# Editing an antibody Fv against a HicB-like antitoxin

The target is a bacterial protein containing a HicB-like antitoxin domain.

Target sequence: MTKSYTYRTIIEPDGKFFHGYVPALSGCHTFGKTIAETKRHLKDAIEVYIESLIQEKKIIPSDASFESFETVSFPYPHKVYA

Starting Fv, numbered sequentially along each chain: VH: EVQLVESGGGLVQPGGSLRLSCAASGFDVSRYYMHWVRQAPGKGLEWIGEIFLPSDWTNVHEKFKDRFTISVDKAKNSAYLQMNSLRAEDTAVYYCTRPPFGGSGALEFAVWGQGTLVTVSS VL: DIQLTQSPSSLSASVGDRVTITCRASESISSSGYNFLQWYQQKPGKAPKLLIYAASKLQSGVPSRFSGSGSGTDFTLTISSLQPEDFATYYCQQGGALKTFGQGTKLEIK

This is the structural model for those sequences.
Amino acid sequence: MTKSYTYRTIIEPDGKFFHGYVPALSGCHTFGKTIAETKRHLKDAIEVYIESLIQEKKIIPSDASFESFETVSFPYPHKVYA
Amino acid sequence: EVQLVESGGGLVQPGGSLRLSCAASGFDVSRYYMHWVRQAPGKGLEWIGEIFLPSDWTNVHEKFKDRFTISVDKAKNSAYLQMNSLRAEDTAVYYCTRPPFGGSGALEFAVWGQGTLVTVSS
Amino acid sequence: DIQLTQSPSSLSASVGDRVTITCRASESISSSGYNFLQWYQQKPGKAPKLLIYAASKLQSGVPSRFSGSGSGTDFTLTISSLQPEDFATYYCQQGGALKTFGQGTKLEIK
Repeated sequence: MTKSYTYRTIIEPDGKFFHGYVPALSGCHTFGKTIAETKRHLKDAIEVYIESLIQEKKIIPSDASFESFETVSFPYPHKVYA
Repeated sequence: EVQLVESGGGLVQPGGSLRLSCAASGFDVSRYYMHWVRQAPGKGLEWIGEIFLPSDWTNVHEKFKDRFTISVDKAKNSAYLQMNSLRAEDTAVYYCTRPPFGGSGALEFAVWGQGTLVTVSS
Repeated sequence: DIQLTQSPSSLSASVGDRVTITCRASESISSSGYNFLQWYQQKPGKAPKLLIYAASKLQSGVPSRFSGSGSGTDFTLTISSLQPEDFATYYCQQGGALKTFGQGTKLEIK
């Protein structure tokens, strides 16, 4: 029997790198050279993080947050540069 | 019971090489970000780089990338810093350090070794 | 690289004093409500000791007289009532992809 854990992840630019982290897992951060690589590294880090919590018999946080994205549009004046 | 112990420091001539070891006990080094940080005598702290074996991730600061390599030996539960083409300005105490959890990112350094001194002098 | 500048570089204080040390980053080290800023204490001949992580969270085993605050580029470490064992050098550190440390603040007994 397999138990699945689902977490929101955030990936942001960090100079030449990308910084990924997991809001529901305090201290679970990783880095990569691309967004795709950082996403893979986040999955690796989450797996190790959860395994450590299980081995130490600690509570595994859940992520009950809901997110959505909304697009709004406005007329935008064009600025002419020389 | 969690400990890090650096070794392999000593006196080396400019242009020489040295390999520092970081022996870990009480935890599995292959499940943690492992870092190297140095401190020149009377100076501040300087981050060298990190390794996270589960992601095959190594990141060494551009300043050291050509001369320094970080590795992990899972069987010996140890991390290593290979230093080549050493210069006088590389004289420092070298620390290994890790975050509080496995899979915990490379933000804060919770566990430190005692450091090992490298002296680069003619 | 993100530069961290600590102020003051050194100070003298008496036991019982309230002390503040600042750390200014050359660019924001806050993201989505998380602050990538840590504080360390180091005594001569010893490894650094983590005091504060995420700008304001106290590390386990660290006395409550230590506190941290700030966000964005400006951060402070406060010692509310200085004790004899608090005379040391203090460093801030940012935890981005290329970690950097402040130059240090030496706290001496008056």

All structures and outcomes here are computed predictions that have not been checked by experiment.

## Mutant 1: VH G103Y

In the starting design, our first baseline, VH G103 in CDR-H3 grazes target C28, A45, V48 and Y49. Does G103Y make the Fv bind better?

Prediction: No, it is expected to bind far worse, and the edit is dropped. The tyrosine rests against target Y49, but VH R31 loses contact with target V48 and VL A97 loses its backbone hydrogen bond to target D14. The ring probably needs more room than this site offers.

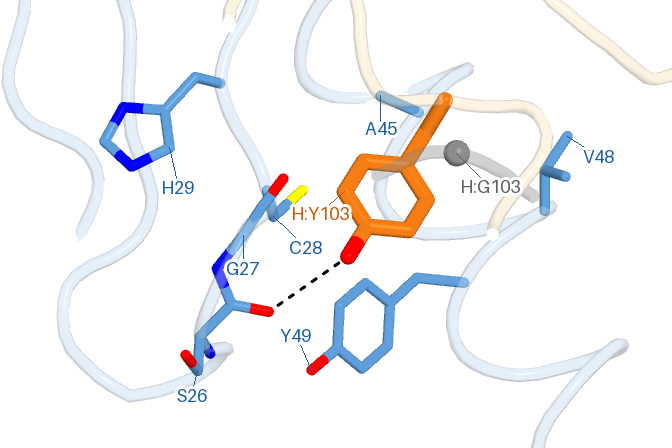
VH G103Y near target C28, A45, V48 and Y49, with the old residue gray, the new one orange and the target blue. These views use one predicted model apiece and draw its polar contacts as dashes; the discussion ignores those that don't recur across predictions.

## Mutant 2: VL G96S

VL G96 in CDR-L3 lies just within reach of target D14 and F31. Is G96S an improvement?

Prediction: Yes, modelled binding improves, and this mutant becomes the baseline. Serine makes the same faint contacts, so they do not explain the gain. Being less flexible than glycine, it may steady the loop.

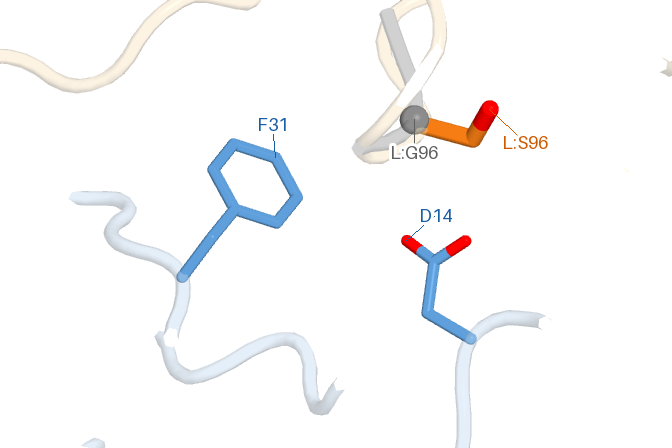
VL G96S beside target D14 and F31.

## Mutant 3: VH Y33L, VH L107V and VL S96I

VH Y33 in CDR-H1 hydrogen-bonds to target T30, VH L107 in CDR-H3 leans on target H29, and VL S96 brushes target D14 and F31. How do Y33L, L107V and S96I together affect the favourability of binding?

Prediction: It falls sharply in the model, so the baseline stands. The Fv cannot be placed reliably on the target. Leucine lacks tyrosine's hydrogen-bonding hydroxyl, but any of the edits could be responsible.

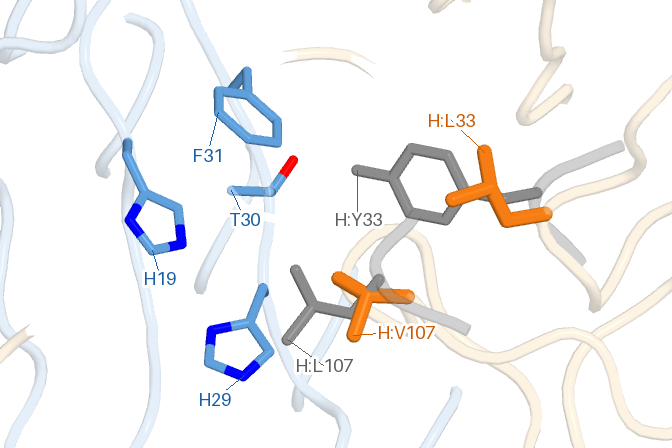
VH Y33L and L107V with target H19, H29, T30 and F31.

## Mutant 4: VH R31V

VH R31 in CDR-H1 lies against target V48 and forms a salt bridge with target E51. Does R31V hurt or help?

Prediction: It hurts computed binding, and arginine stays. Valine still meets target V48 but has no charge to pair with E51, which likely explains the loss.

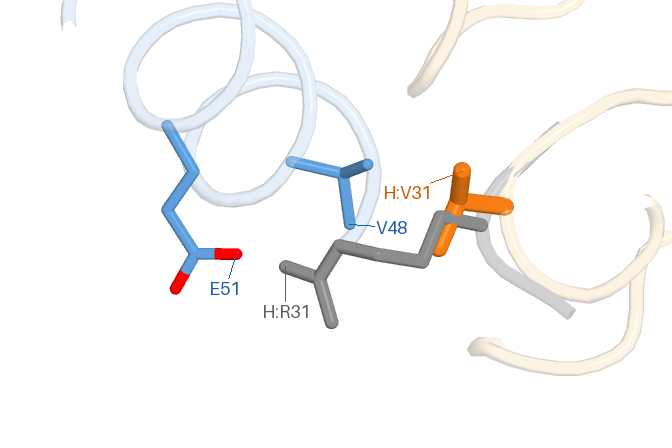
VH R31V beside target V48 and E51.

## Mutant 5: VH G102S

VH G102 in CDR-H3 makes only glancing contact with target V48, Y49 and S52. Does G102S weaken binding?

Prediction: No, modelled binding looks about the same, and the baseline is unchanged. The serine hydrogen-bonds to target S52, while VH R31 gains bonds to target S52 and the V48 backbone. These may do little more than replace bonds to water.

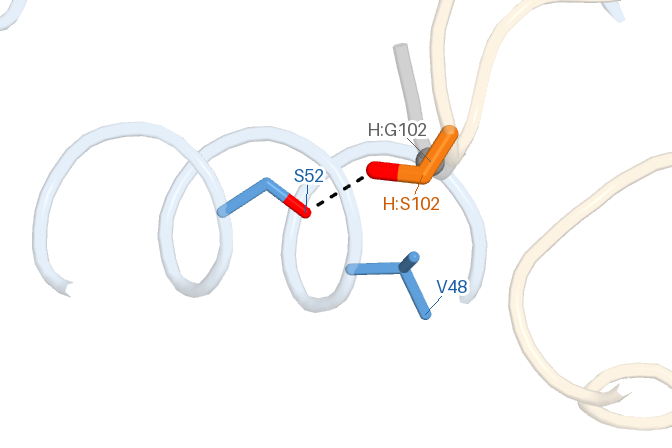
VH G102S next to target V48 and S52.

## Mutant 6: VH G103P, VL S96P and VL L98K

VH G103 skims target C28, H29, A45, V48 and Y49. In CDR-L3, VL S96 grazes target D14 and F31, and VL L98 rests on target F17. How would G103P, S96P and L98K change the interaction?

Prediction: They would likely weaken it greatly, and none is kept. VH P103 meets target V48 and Y49, and VL P96 meets target D14, H19 and F31, but the lysine finds no lasting partner. Lost hydrophobic contact with target F17, or loops strained by proline, could be the cause.

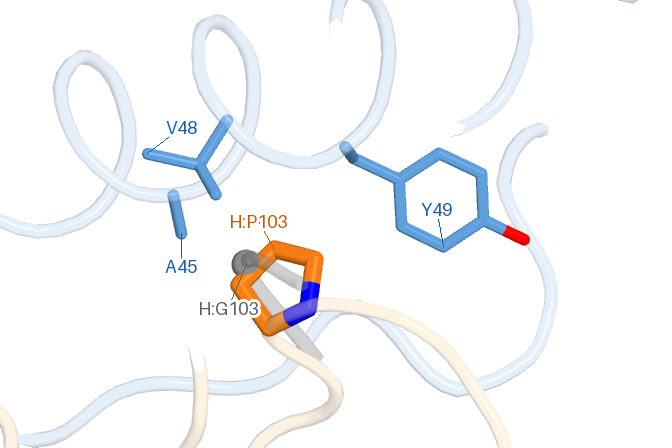
VH G103P with target A45, V48 and Y49.

## Mutant 7: VH W57F, VH G105Y and VL S96Y

VH W57 in CDR-H2 spans target F17, F31, G32, K33 and H41. VH G105 in CDR-H3 bonds backbone to backbone with target G27 and H29, and VL S96 brushes target D14 and F31. Do W57F, G105Y and S96Y make the Fv bind better?

Prediction: No, it is expected to bind far worse, and all three are discarded. No dependable bound arrangement emerges. Shrinking the tryptophan may sacrifice packing and the tyrosines may crowd the interface, but their effects cannot be separated.

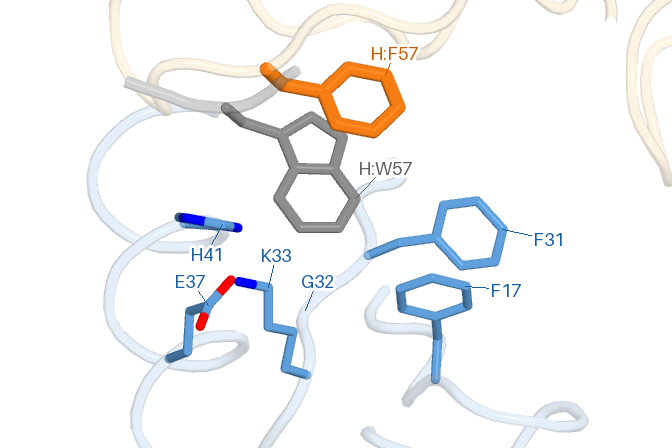
VH W57F among target F17, F31, G32, K33 and H41.

## Mutant 8: VL G95F

VL G95 in CDR-L3 lightly touches target H19 and F31. Does G95F represent an improvement?

Prediction: No, it is a regression in the model, so glycine remains. The ring contacts target H19, H29 and F31, but VH L107 and VL Y34 lose target H29, and VH W57 loses target K33. It seems to displace useful neighbours.

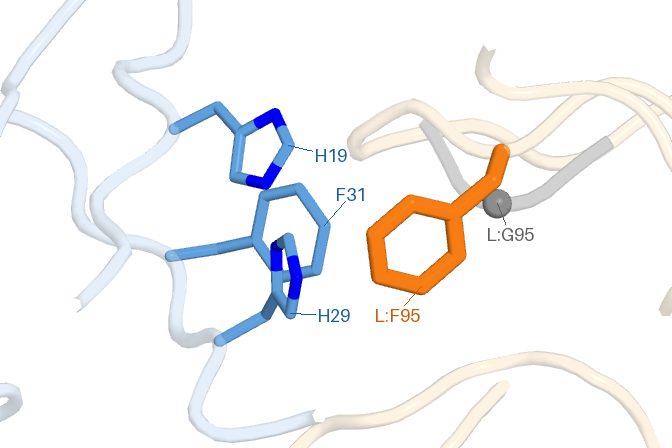
VL G95F with target H19, H29 and F31.

## Mutant 9: VL Y34F

VL Y34 in CDR-L1 sits against target H29. How does Y34F affect the favourability of binding?

Prediction: It goes down in the model, and tyrosine is retained. Phenylalanine still touches target H29, where VH A106 takes over from VH L107, and VL S32 gains packing with target Y21. These shifts give no clear explanation, though the hydroxyl may suit the polar surroundings.

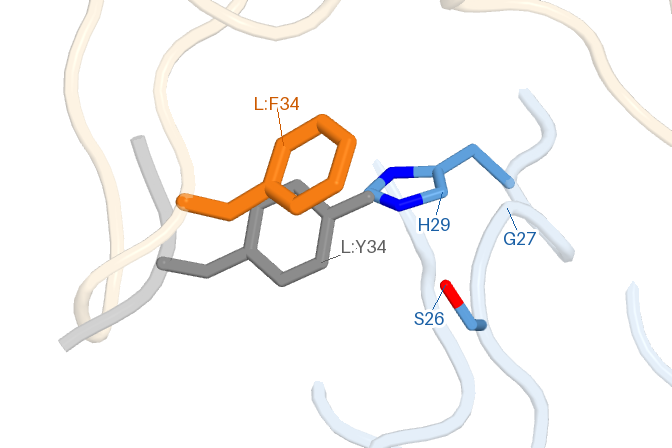
VL Y34F near target S26, G27 and H29.

## Mutant 10: VH S104I

VH S104 in CDR-H3 has faint contacts with target G27, C28, H29 and Y49. Does S104I hurt or help?

Prediction: Neither, as computed binding is about level, and the edit is not adopted. Isoleucine settles against target A45, V48 and Y49 and bonds backbone to backbone with target H29. VH R31 and F101 also gain contacts. The site apparently accepts hydrophobic bulk without rewarding it.

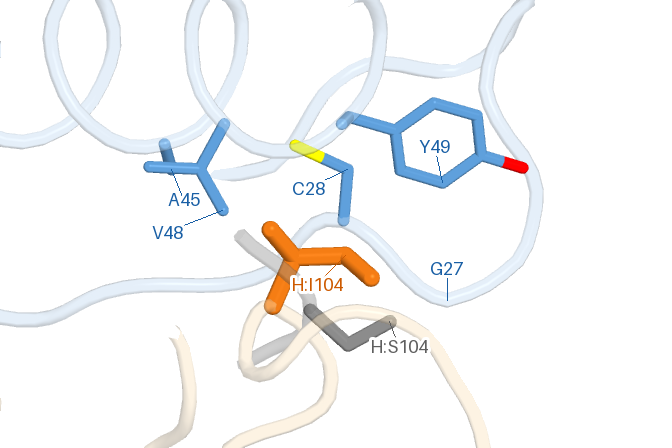
VH S104I with target G27, C28, A45, V48 and Y49.

## Mutant 11: VH P99G

VH P99, near the base of CDR-H3, has no consistent contact with the target. Does P99G weaken binding?

Prediction: No, it is expected to strengthen it, giving a new baseline. Glycine also stays clear of the target, but VH R31 gains a hydrogen bond to target S52, and VH F101 now reaches target S52 and E56. A freer backbone may let the loop settle onto this helix.

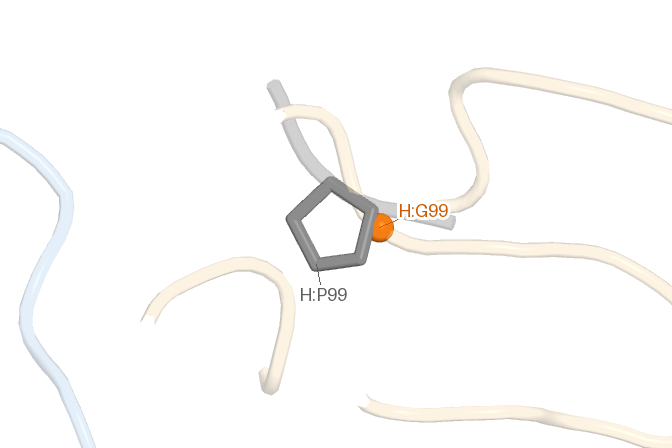
VH P99G, with no target residue close enough to draw.

## Mutant 12: VH L107F

VH L107 now nestles against target H29 and F31. How would L107F change the interaction?

Prediction: It would be expected to weaken it severely, so leucine stays. Phenylalanine keeps target H29 but loses F31, although VH G105 gains a backbone bond to target G27. The larger, flat ring probably fits this spot poorly.

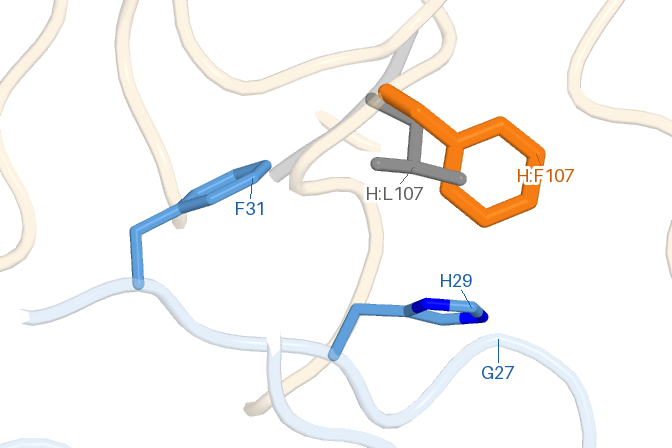
VH L107F beside target G27, H29 and F31.

## Mutant 13: VH S55Y

VH S55 in CDR-H2 touches target H41 and hydrogen-bonds to target D44. Does S55Y make the Fv bind better?

Prediction: No, modelled binding is far worse, and the baseline holds. Tyrosine contacts target T30, H41 and D44 and bonds to the target F31 backbone, but the D44 hydrogen bond disappears. VH Y33 also loses its bond to target T30, and VH W57 loses target K33, suggesting crowding.

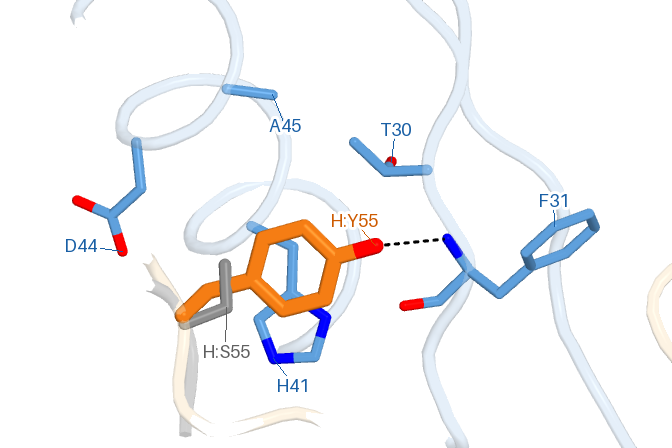
VH S55Y among target T30, F31, H41 and D44.

## Mutant 14: VH S55N

VH S55N replaces the same serine, the partner of target H41 and D44, with a polar amide. Is it an improvement?

Prediction: No, computed binding declines, and serine is kept. Asparagine still touches target H41 but hydrogen-bonds to target T30 instead of D44, and VH W57 again loses target K33. Both replacements give up the D44 bond, which serine's short hydroxyl seems well placed to make.

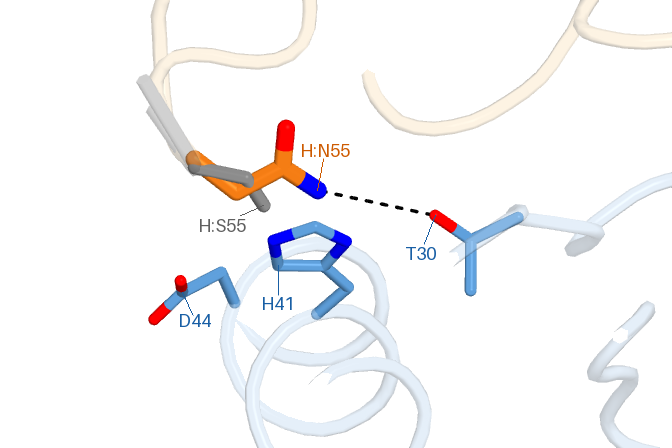
VH S55N with target T30, H41 and D44.

## Mutant 15: VH G102T, VH L107F and VL Y34D

VH G102 skims target V48, Y49 and S52, VH L107 contacts target H29 and F31, and VL Y34 leans on target H29. How do G102T, L107F and Y34D affect the favourability of binding?

Prediction: It drops steeply in the model, with no trustworthy placement of the Fv, and the edits are set aside. L107F was very costly alone and probably contributes. Y34D also trades an aromatic ring for a charge, at unknown cost.

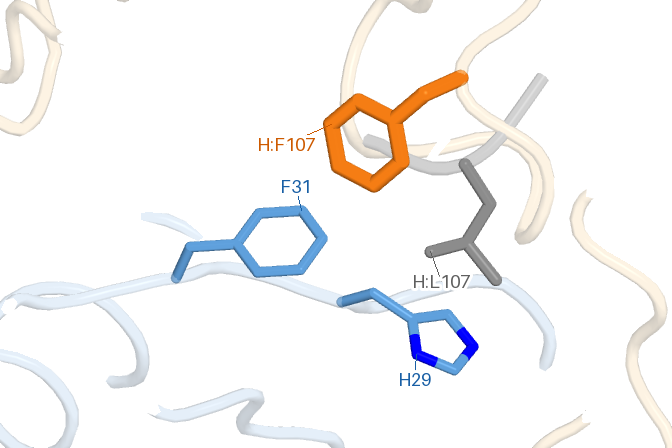
VH L107F next to target H29 and F31.

## Mutant 16: VH S104P

In this baseline, VH S104 rests on target G27 and Y49. Does S104P hurt or help?

Prediction: Neither, since modelled binding hardly moves, and the baseline is unchanged. Proline meets target C28 and A45, and VH R31 bonds to target Q55, while VH F101 loses target Y49, S52 and L53. The gains and losses may cancel.

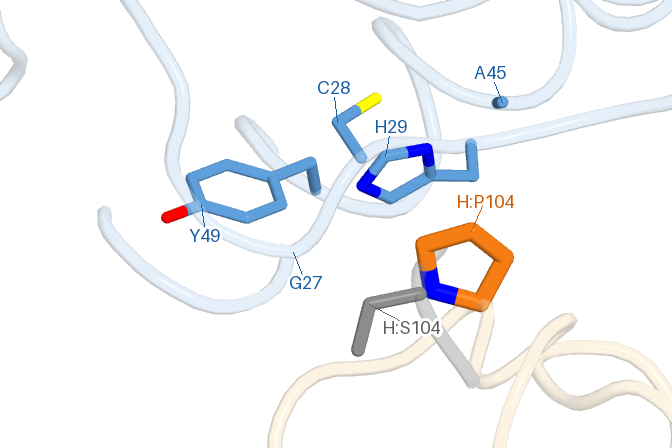
VH S104P near target G27, C28, A45 and Y49.

## Mutant 17: VH P100R, VH S104P and VL F36L

In CDR-H3, VH P100 has no lasting target contact, while VH S104 touches target G27 and Y49. VL F36 in CDR-L1 lies on target H19. Do P100R, S104P and F36L weaken binding?

Prediction: No, they are expected to strengthen it, and all three enter the baseline. Arginine finds no regular partner, proline meets target A45, and leucine keeps target H19. Target S52 gains a hydrogen bond to the VH G102 backbone and loses one to VH R31, while VH F101 leaves target Y49 and S52. Since S104P alone was neutral, the gain probably needs at least one of the other edits, perhaps through a reshaped loop.

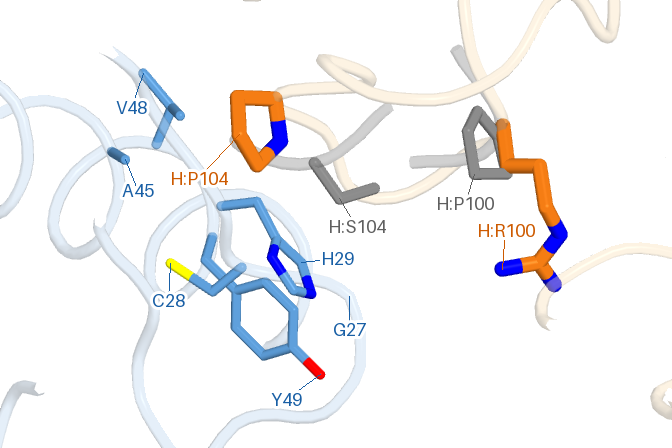
VH P100R and S104P with target G27, H29, A45, V48 and Y49.

## Mutant 18: VL G33Y, VL A97M and VL L98V

VL G33 in CDR-L1 grazes target Y21. In CDR-L3, VL A97 contacts target F17 and F31 and bonds through its backbone to target D14, while VL L98 touches target F17. How would G33Y, A97M and L98V change the interaction?

Prediction: They would be expected to weaken it greatly, and none is carried forward. Tyrosine engages target I10 and Y21, and methionine preserves alanine's contacts. However, VL V98, VH W57 and VH N59 all lack contact with target F17. Losing that cluster plausibly outweighs the CDR-L1 gains, though no single edit can be blamed.

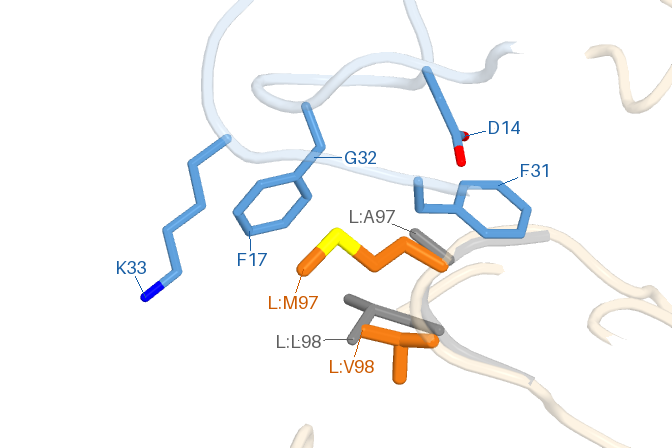
VL A97M and L98V near target D14, F17, F31 and K33.

## The best design

The best design carries VH P99G, P100R and S104P with VL F36L and G96S. It has a confidently modelled interface and is predicted to bind far better than the start.

Final sequence: VH: EVQLVESGGGLVQPGGSLRLSCAASGFDVSRYYMHWVRQAPGKGLEWIGEIFLPSDWTNVHEKFKDRFTISVDKAKNSAYLQMNSLRAEDTAVYYCTRGRFGGPGALEFAVWGQGTLVTVSS VL: DIQLTQSPSSLSASVGDRVTITCRASESISSSGYNLLQWYQQKPGKAPKLLIYAASKLQSGVPSRFSGSGSGTDFTLTISSLQPEDFATYYCQQGSALKTFGQGTKLEIK

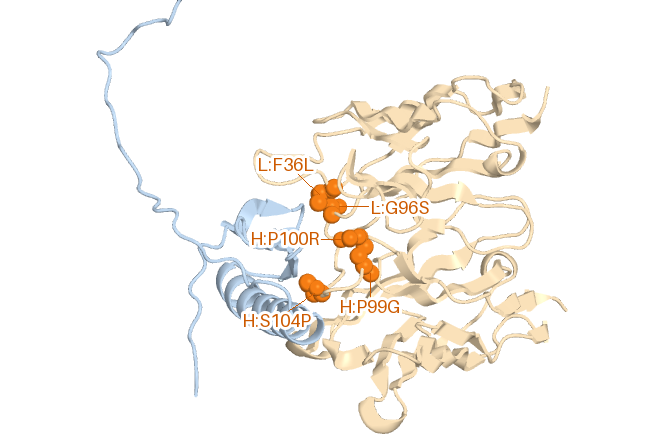
The final complex, with the target pale blue, the Fv pale orange and side chains that differ from the start as orange spheres.

## What does this target want from a binder?

The predictions favour hydrophobic cover over target F17 and F31, supplied by the broad ring of VH W57 together with VL A97 and L98. They prefer leucine to phenylalanine at VH 107, against target H29 and F31. They also prefer tyrosine at VL 34, which hydrogen-bonds to target E12 and H19 in the final model.

The favoured polar partners are a positive charge at VH 31 for target E51 and a small hydroxyl at VH 55 for target D44. VH Y33 adds a hydrogen bond to target T30, although, like VH W57 and VL A97 and L98, it was never edited alone.

Loop shape appears to matter too: glycine at VH 99 and serine at VL 96 improve predicted binding with little or no direct contact, while VH 104 tolerates varied side chains. The predictions argue against large rings at VH 55, VH 103 and VL 95, where new contacts come at the expense of existing ones.